Student: The target is SecB, the bacterial chaperone of the preprotein translocase, with the sequence MQSASFSIINYQFDEVYINLHNYKEGDLGILFTTKGVFQKDKKVFELIFSVSLQHENTEPFVRINCKGLFEFKNVETIEDIPDFFYKNSIAILFPYVRAYISLVTTQANVPGIILPTYNLSSLEEKLRNNTTEA

The starting design is a 72-residue minibinder with the sequence GEAEIKAIVEKNEPKWRKAYEAVFKALAAQAERKAGGDEDAKRKARKKLQKLQEQEVKDSVEELTKDLRESQ

Folding the sequences together gives this model.
Amino acid sequence: MQSASFSIINYQFDEVYINLHNYKEGDLGILFTTKGVFQKDKKVFELIFSVSLQHENTEPFVRINCKGLFEFKNVETIEDIPDFFYKNSIAILFPYVRAYISLVTTQANVPGIILPTYNLSSLEEKLRNNTTEA
Amino acid sequence: GEAEIKAIVEKNEPKWRKAYEAVFKALAAQAERKAGGDEDAKRKARKKLQKLQEQEVKDSVEELTKDLRESQ
């Protein structure tokens, strides 16, 4: 009997938006979203992890997308994807996203932002609800 | 199980560490510019940021390990 497993192939920050005209002093708002596309023929899952940073009542001054590519063993259809994948894939990507946000804000020469530890269970739920098969 | 979690951590931790090194190099450079040539302030800032870098990598590994076990 062969159990399902996965591993990350690659990740890429494929969309980065910085507009410091929107940067203000004040309370920082952070919005996370996750979306998934399972490519059935390739047995590859594309996880899109998005982060927006904005101050209250303003437009985002940072918005990024991180695309993670994951491959499976012993998975044929979207229904075969193991339950642990949805949280664990996010947990694998989150450190890269967290580091990238800190890097771009520091390099833009504004106070560097370190994303707090976030409740990955809510991101897991979003990923499950926003995953499609292609 | 524990072997799968250990393998995932072992594969990803060095890559996370490299990503965080870039971040903390940038933060160290920023702190050094603020120190304005005060060599003692530069040294203290660099040491503090290195400790923060080490803690962030450790926390990321612990967070992933916890989440993987809870998902098993």

What is the site like?

Tutor: It is largely helical. SecB offers a mostly nonpolar patch at A91, I92, P95, Y96 and A99, bordered by K87, N88 and R98. Farther along, S102 and T106 lead to a loop that includes G112 and I114. All structures and outcomes here are computed, and none has been checked by experiment.

Student: The starting design is our reference until a candidate outranks it. What about A to W at position 22, in the binder's first helix, with L to T at position 64, in its second?

Tutor: The calculation has no real preference, so the reference stays. W22 grazes target L103, and T64 rests on target A91. The starting design has no reliable pose, so there are no earlier contacts to compare.

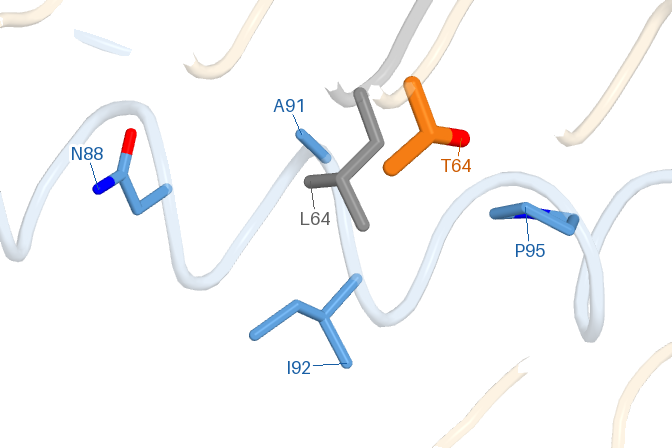
L to T at position 64 near target N88, A91, I92 and P95, with the old side chain gray, the new one orange and target residues blue. Only one of the repeated predictions is pictured each time, with dashes for its possible hydrogen bonds; a bond that most other predictions lack is treated as absent in the text.

Student: And L to Y at position 49 with D to S at position 67, both in the second helix?

Tutor: This candidate is strongly favored and becomes the reference. S67 hydrogen bonds to target N88, while Y49 makes no lasting target contact. A small, neutral hydroxyl may suit that spot better than a carboxylate, which is costly to strip of water, but neither change is tested alone.

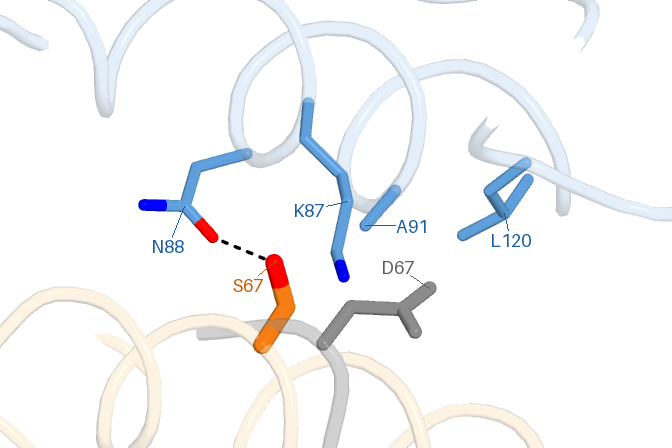
D to S at position 67, with target K87, N88, A91 and L120.

Student: What does R to L at position 33 do?

Tutor: It ranks about the same and is not kept. The arginine, in the first helix, only brushes target N109, and leucine finds no stable partner. Binder L27 also loses contact with target G112, at no evident cost.

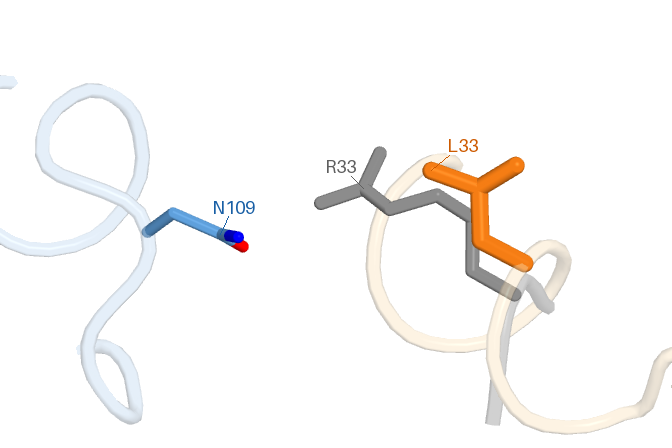
R to L at position 33, with target N109.

Student: How about S to T at position 67 with L to I at position 68?

Tutor: The calculation disfavors the pair. T67 lies against target K87, N88 and A91 but lacks serine's hydrogen bond to N88. L68 packs against that same asparagine and makes a backbone hydrogen bond to it, whereas I68 hardly reaches it. The lost bonds are a plausible cause, though the two changes cannot be separated.

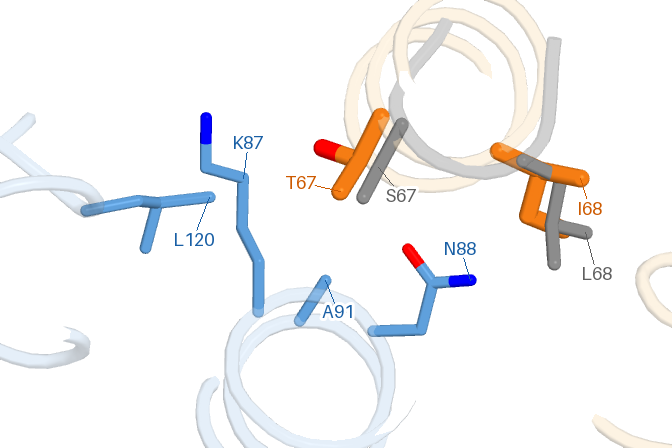
S to T at position 67 and L to I at position 68, with target K87, N88, A91 and L120.

Student: And S to Y at position 67 by itself?

Tutor: That is disfavored too. Tyrosine trades the bond to target N88 for packing against target K87, A91 and L120, a backbone hydrogen bond to K87 and a hydrogen bond to target E124. The pose shifts: binder I8 gains target N88 and I92, and binder Q30 bonds to target N109, but binder Y20, F24 and L27 leave target P95, I114 and G112, respectively. The ring seems to fit only by displacing useful packing elsewhere.

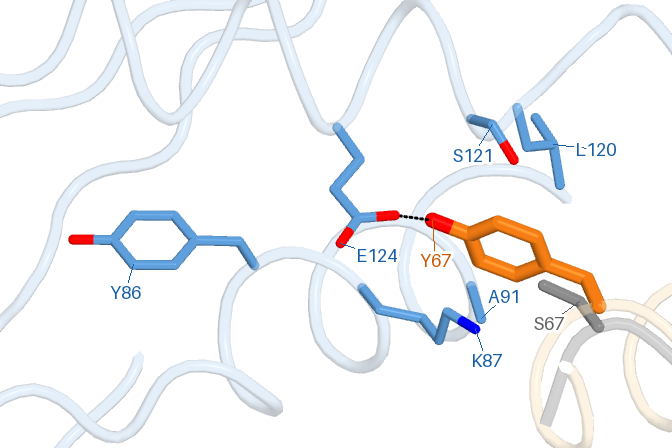
S to Y at position 67, with the old binder laid onto the new pose, near target K87, A91, L120 and E124.

Student: What happens with L to I at position 64?

Tutor: The calculation strongly disfavors it. Leucine sits on target I92, while isoleucine meets target A91 and P95. Binder I8 and E63 pick up target I92 and T117, but Y20, F24 and L27 lose the same contacts as in the previous candidate. Isoleucine branches closer to the backbone, and that shape may alter how both helices settle. Threonine branches similarly, but it came with another change and was compared with a design that had no reliable pose to lose.

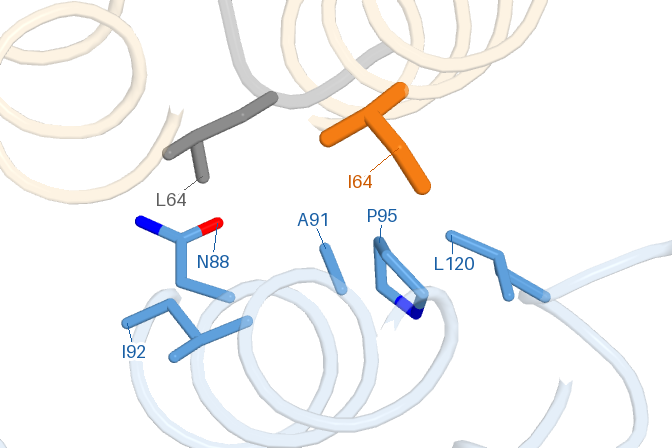
L to I at position 64, with target N88, A91, I92, P95 and L120.

Student: What of K to R at position 11 with L to D at position 68?

Tutor: Together they are disfavored. In the first helix, K11 skims target S7, and R11 skims target S7 and I8. D68 keeps the backbone bond to target N88 and swaps leucine's packing for another hydrogen bond, while binder S71 loses its own bond to N88. New contacts from binder I8, N12 and L64 to target I92, Y96 and N88 do not make up the difference. The rearrangement around N88 may be responsible, but R11 cannot be excluded.

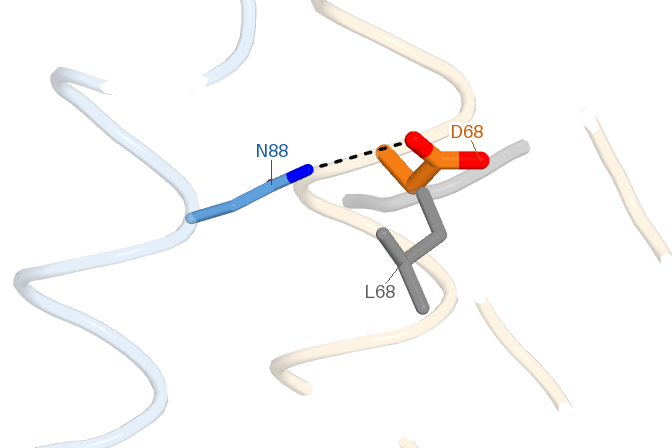
L to D at position 68, with target N88.

Student: How does E to Q at position 56 fare?

Tutor: It is favored, and the reference now carries it. E56, in the second helix, forms a salt bridge with target R98, whereas Q56 only lightly touches target R98 and I114. The contacts do not explain the gain, although exposed salt bridges often contribute little, since water already stabilizes both charges.

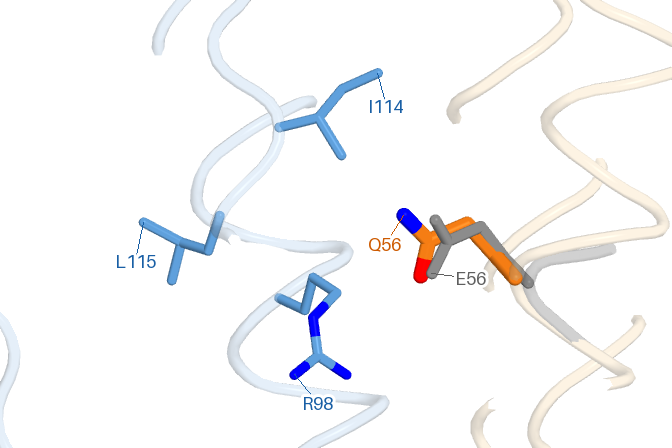
E to Q at position 56, with target R98, I114 and L115.

Student: And V to A at position 23?

Tutor: The calculation favors it by a wide margin, making this the new reference. Valine, in the first helix, contacts target A99 and S102, and alanine keeps only A99. However, binder Y20 now reaches target R98, and binder L27 reaches S102. The smaller side chain probably lets its neighbors sit closer, and alanine also suits a helix better than valine does.

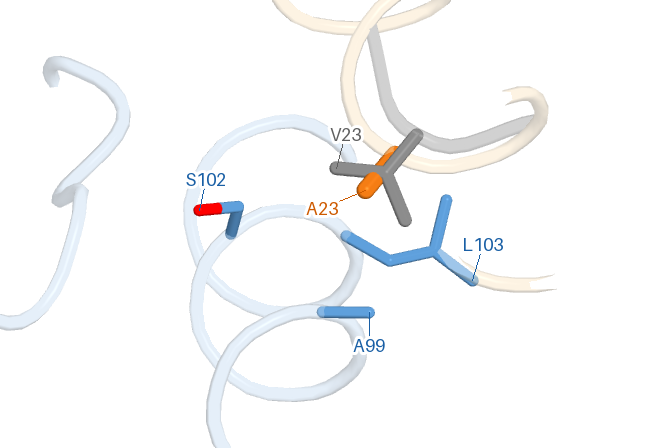
V to A at position 23, with target A99, S102 and L103.

Student: What about L to V at position 68 with E to F at position 70?

Tutor: This candidate is disfavored. Neither new residue holds on to the target, so L68's contacts with target N88 and E70's salt bridge with target K87 disappear. Binder S71 also lets go of target F84 and N88. Binder I8 gains target F6 and I92, and binder L64 gains N88, but the end of the second helix appears to lose its anchorage. Either change could be the cause.

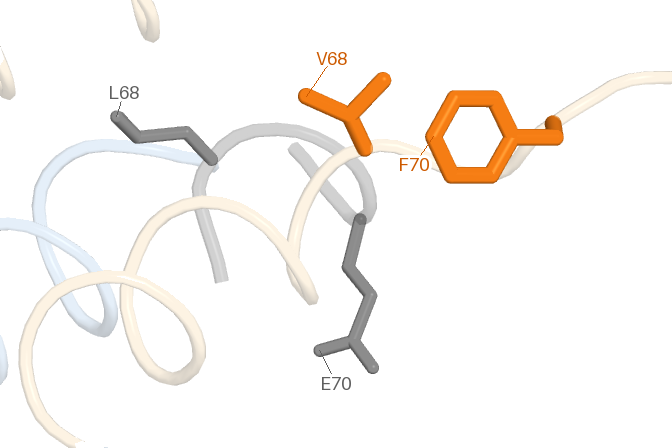
L to V at position 68 and E to F at position 70, with the old binder laid onto the new pose.

Student: What does L to K at position 27 do?

Tutor: The calculation disfavors it. Leucine spans target S102, T106, G112 and I114, where helix meets loop. Lysine retains only T106 and I114, and binder Q30 loses its hydrogen bond to the G112 backbone, although binder A23 gains target L103. A branched, nonpolar side chain likely fills this corner better than a flexible, charged one.

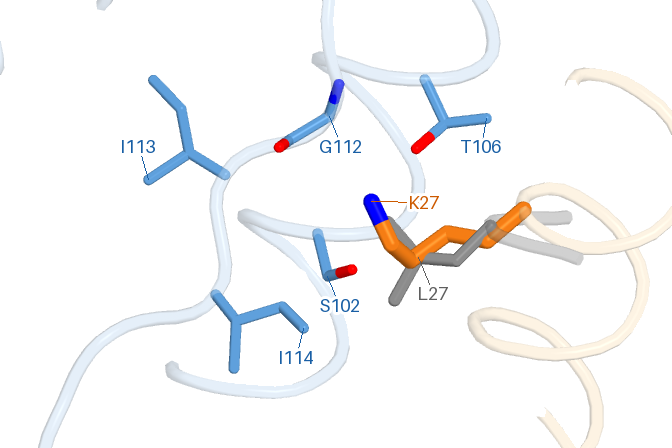
L to K at position 27, with target S102, T106, G112, I113 and I114.

Student: And S to D at position 60?

Tutor: It is neither favored nor disfavored, so serine stays. Both residues lie against target P95 from the second helix. Aspartate adds a salt bridge with target R98, while binder L64 loses target A91. As at position 56, pairing a charge with R98 brings no predicted advantage.

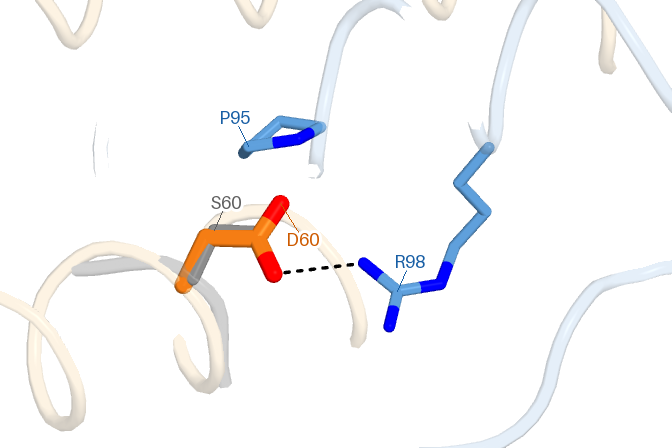
S to D at position 60, with target P95 and R98.

Student: How about R to A at position 33?

Tutor: The calculation is indifferent, and the reference stands. Alanine gives up arginine's glancing contact with target N109. Together with the leucine result, this suggests that the position contributes little.

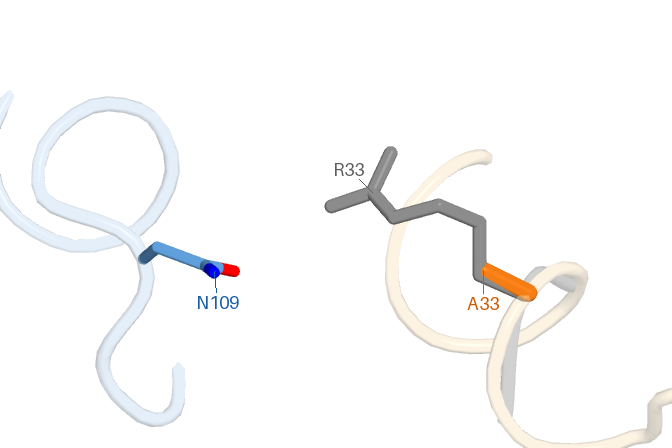
R to A at position 33, with target N109.

Student: What happens with K to H at position 15?

Tutor: It comes out about level and is not carried forward. Histidine leans on target Y96 from the first helix, just as lysine does, so a full positive charge seems unnecessary.

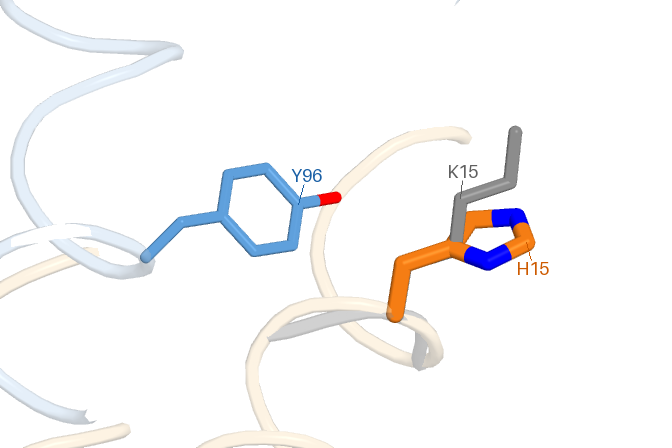
K to H at position 15, with target Y96.

Student: And K to Y at position 15?

Tutor: Again there is no clear preference, and lysine remains. Tyrosine also rests against target Y96. The hydrocarbon stretch of lysine may already supply what a ring would offer.

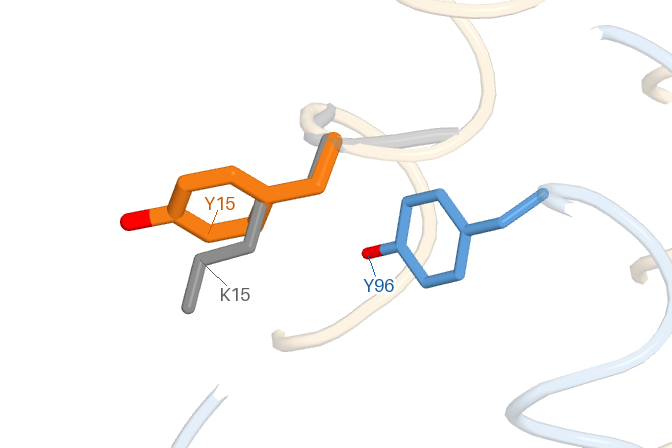
K to Y at position 15, with target Y96.

Student: What about A to E at position 26?

Tutor: It roughly ties with the reference and is not kept. Alanine, in the first helix, contacts target T106. Glutamate keeps that, adds packing against target L103 and hydrogen bonds to target Q107. The cost of partly burying a charge may cancel those gains.

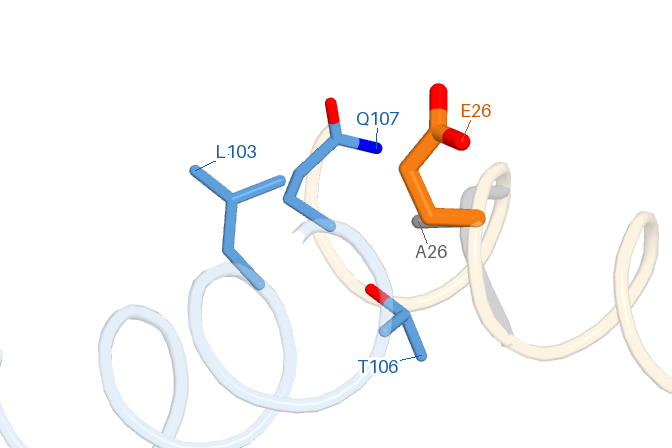
A to E at position 26, with target L103, T106 and Q107.

Student: Which design ranks best overall?

Tutor: The one combining V to A at position 23, L to Y at position 49, E to Q at position 56 and D to S at position 67. The calculation strongly favors it over the start, and its interface is confidently predicted. Its sequence is GEAEIKAIVEKNEPKWRKAYEAAFKALAAQAERKAGGDEDAKRKARKKYQKLQEQQVKDSVEELTKSLRESQ

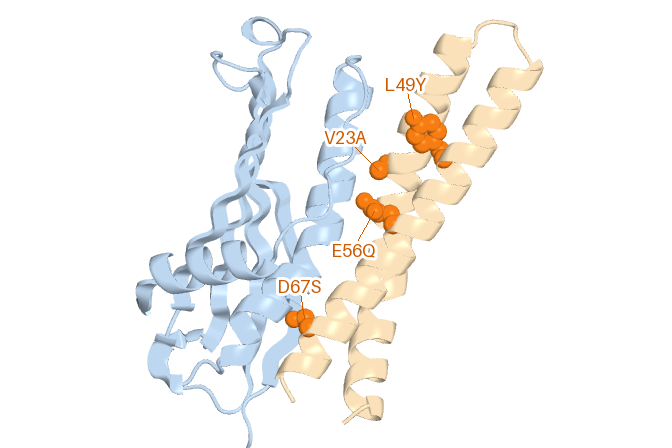
The whole final complex, with the target pale blue, the binder pale orange and side chains that differ from the start as orange spheres.

Student: So what does SecB want from a binder?

Tutor: The predictions favor two helices fitted closely over its nonpolar patch. On the first, binder N12, K15, W16, A19 and Y20 cover target I92, P95, Y96, R98 and A99, with W16 also bonding to the I92 backbone. Position 23 does better small, as alanine, and position 27 nonpolar, as leucine. Binder F24 meets target I114, and binder Q30 bonds to the backbone of that loop. Several of these residues, including W16, Y20 and F24, are never varied, so their roles rest on the modelled structure.

On the second helix, the predictions favor neutral glutamine at position 56 and leucine at 64, over target A91 and I92. Binder S67, L68 and S71 gather around target N88, and binder E70 pairs with target K87. A small hydrogen-bonding side chain appears best at 67, though much of the evidence in this region comes from paired changes.

They argue against tyrosine at 67, isoleucine at 64, lysine at 27 and disturbing the contacts around target N88. Positions 15, 26, 33 and 60 tolerate the changes tried without improving. An added contact or salt bridge does not by itself improve predicted binding, so judge each change by how the whole interface fits.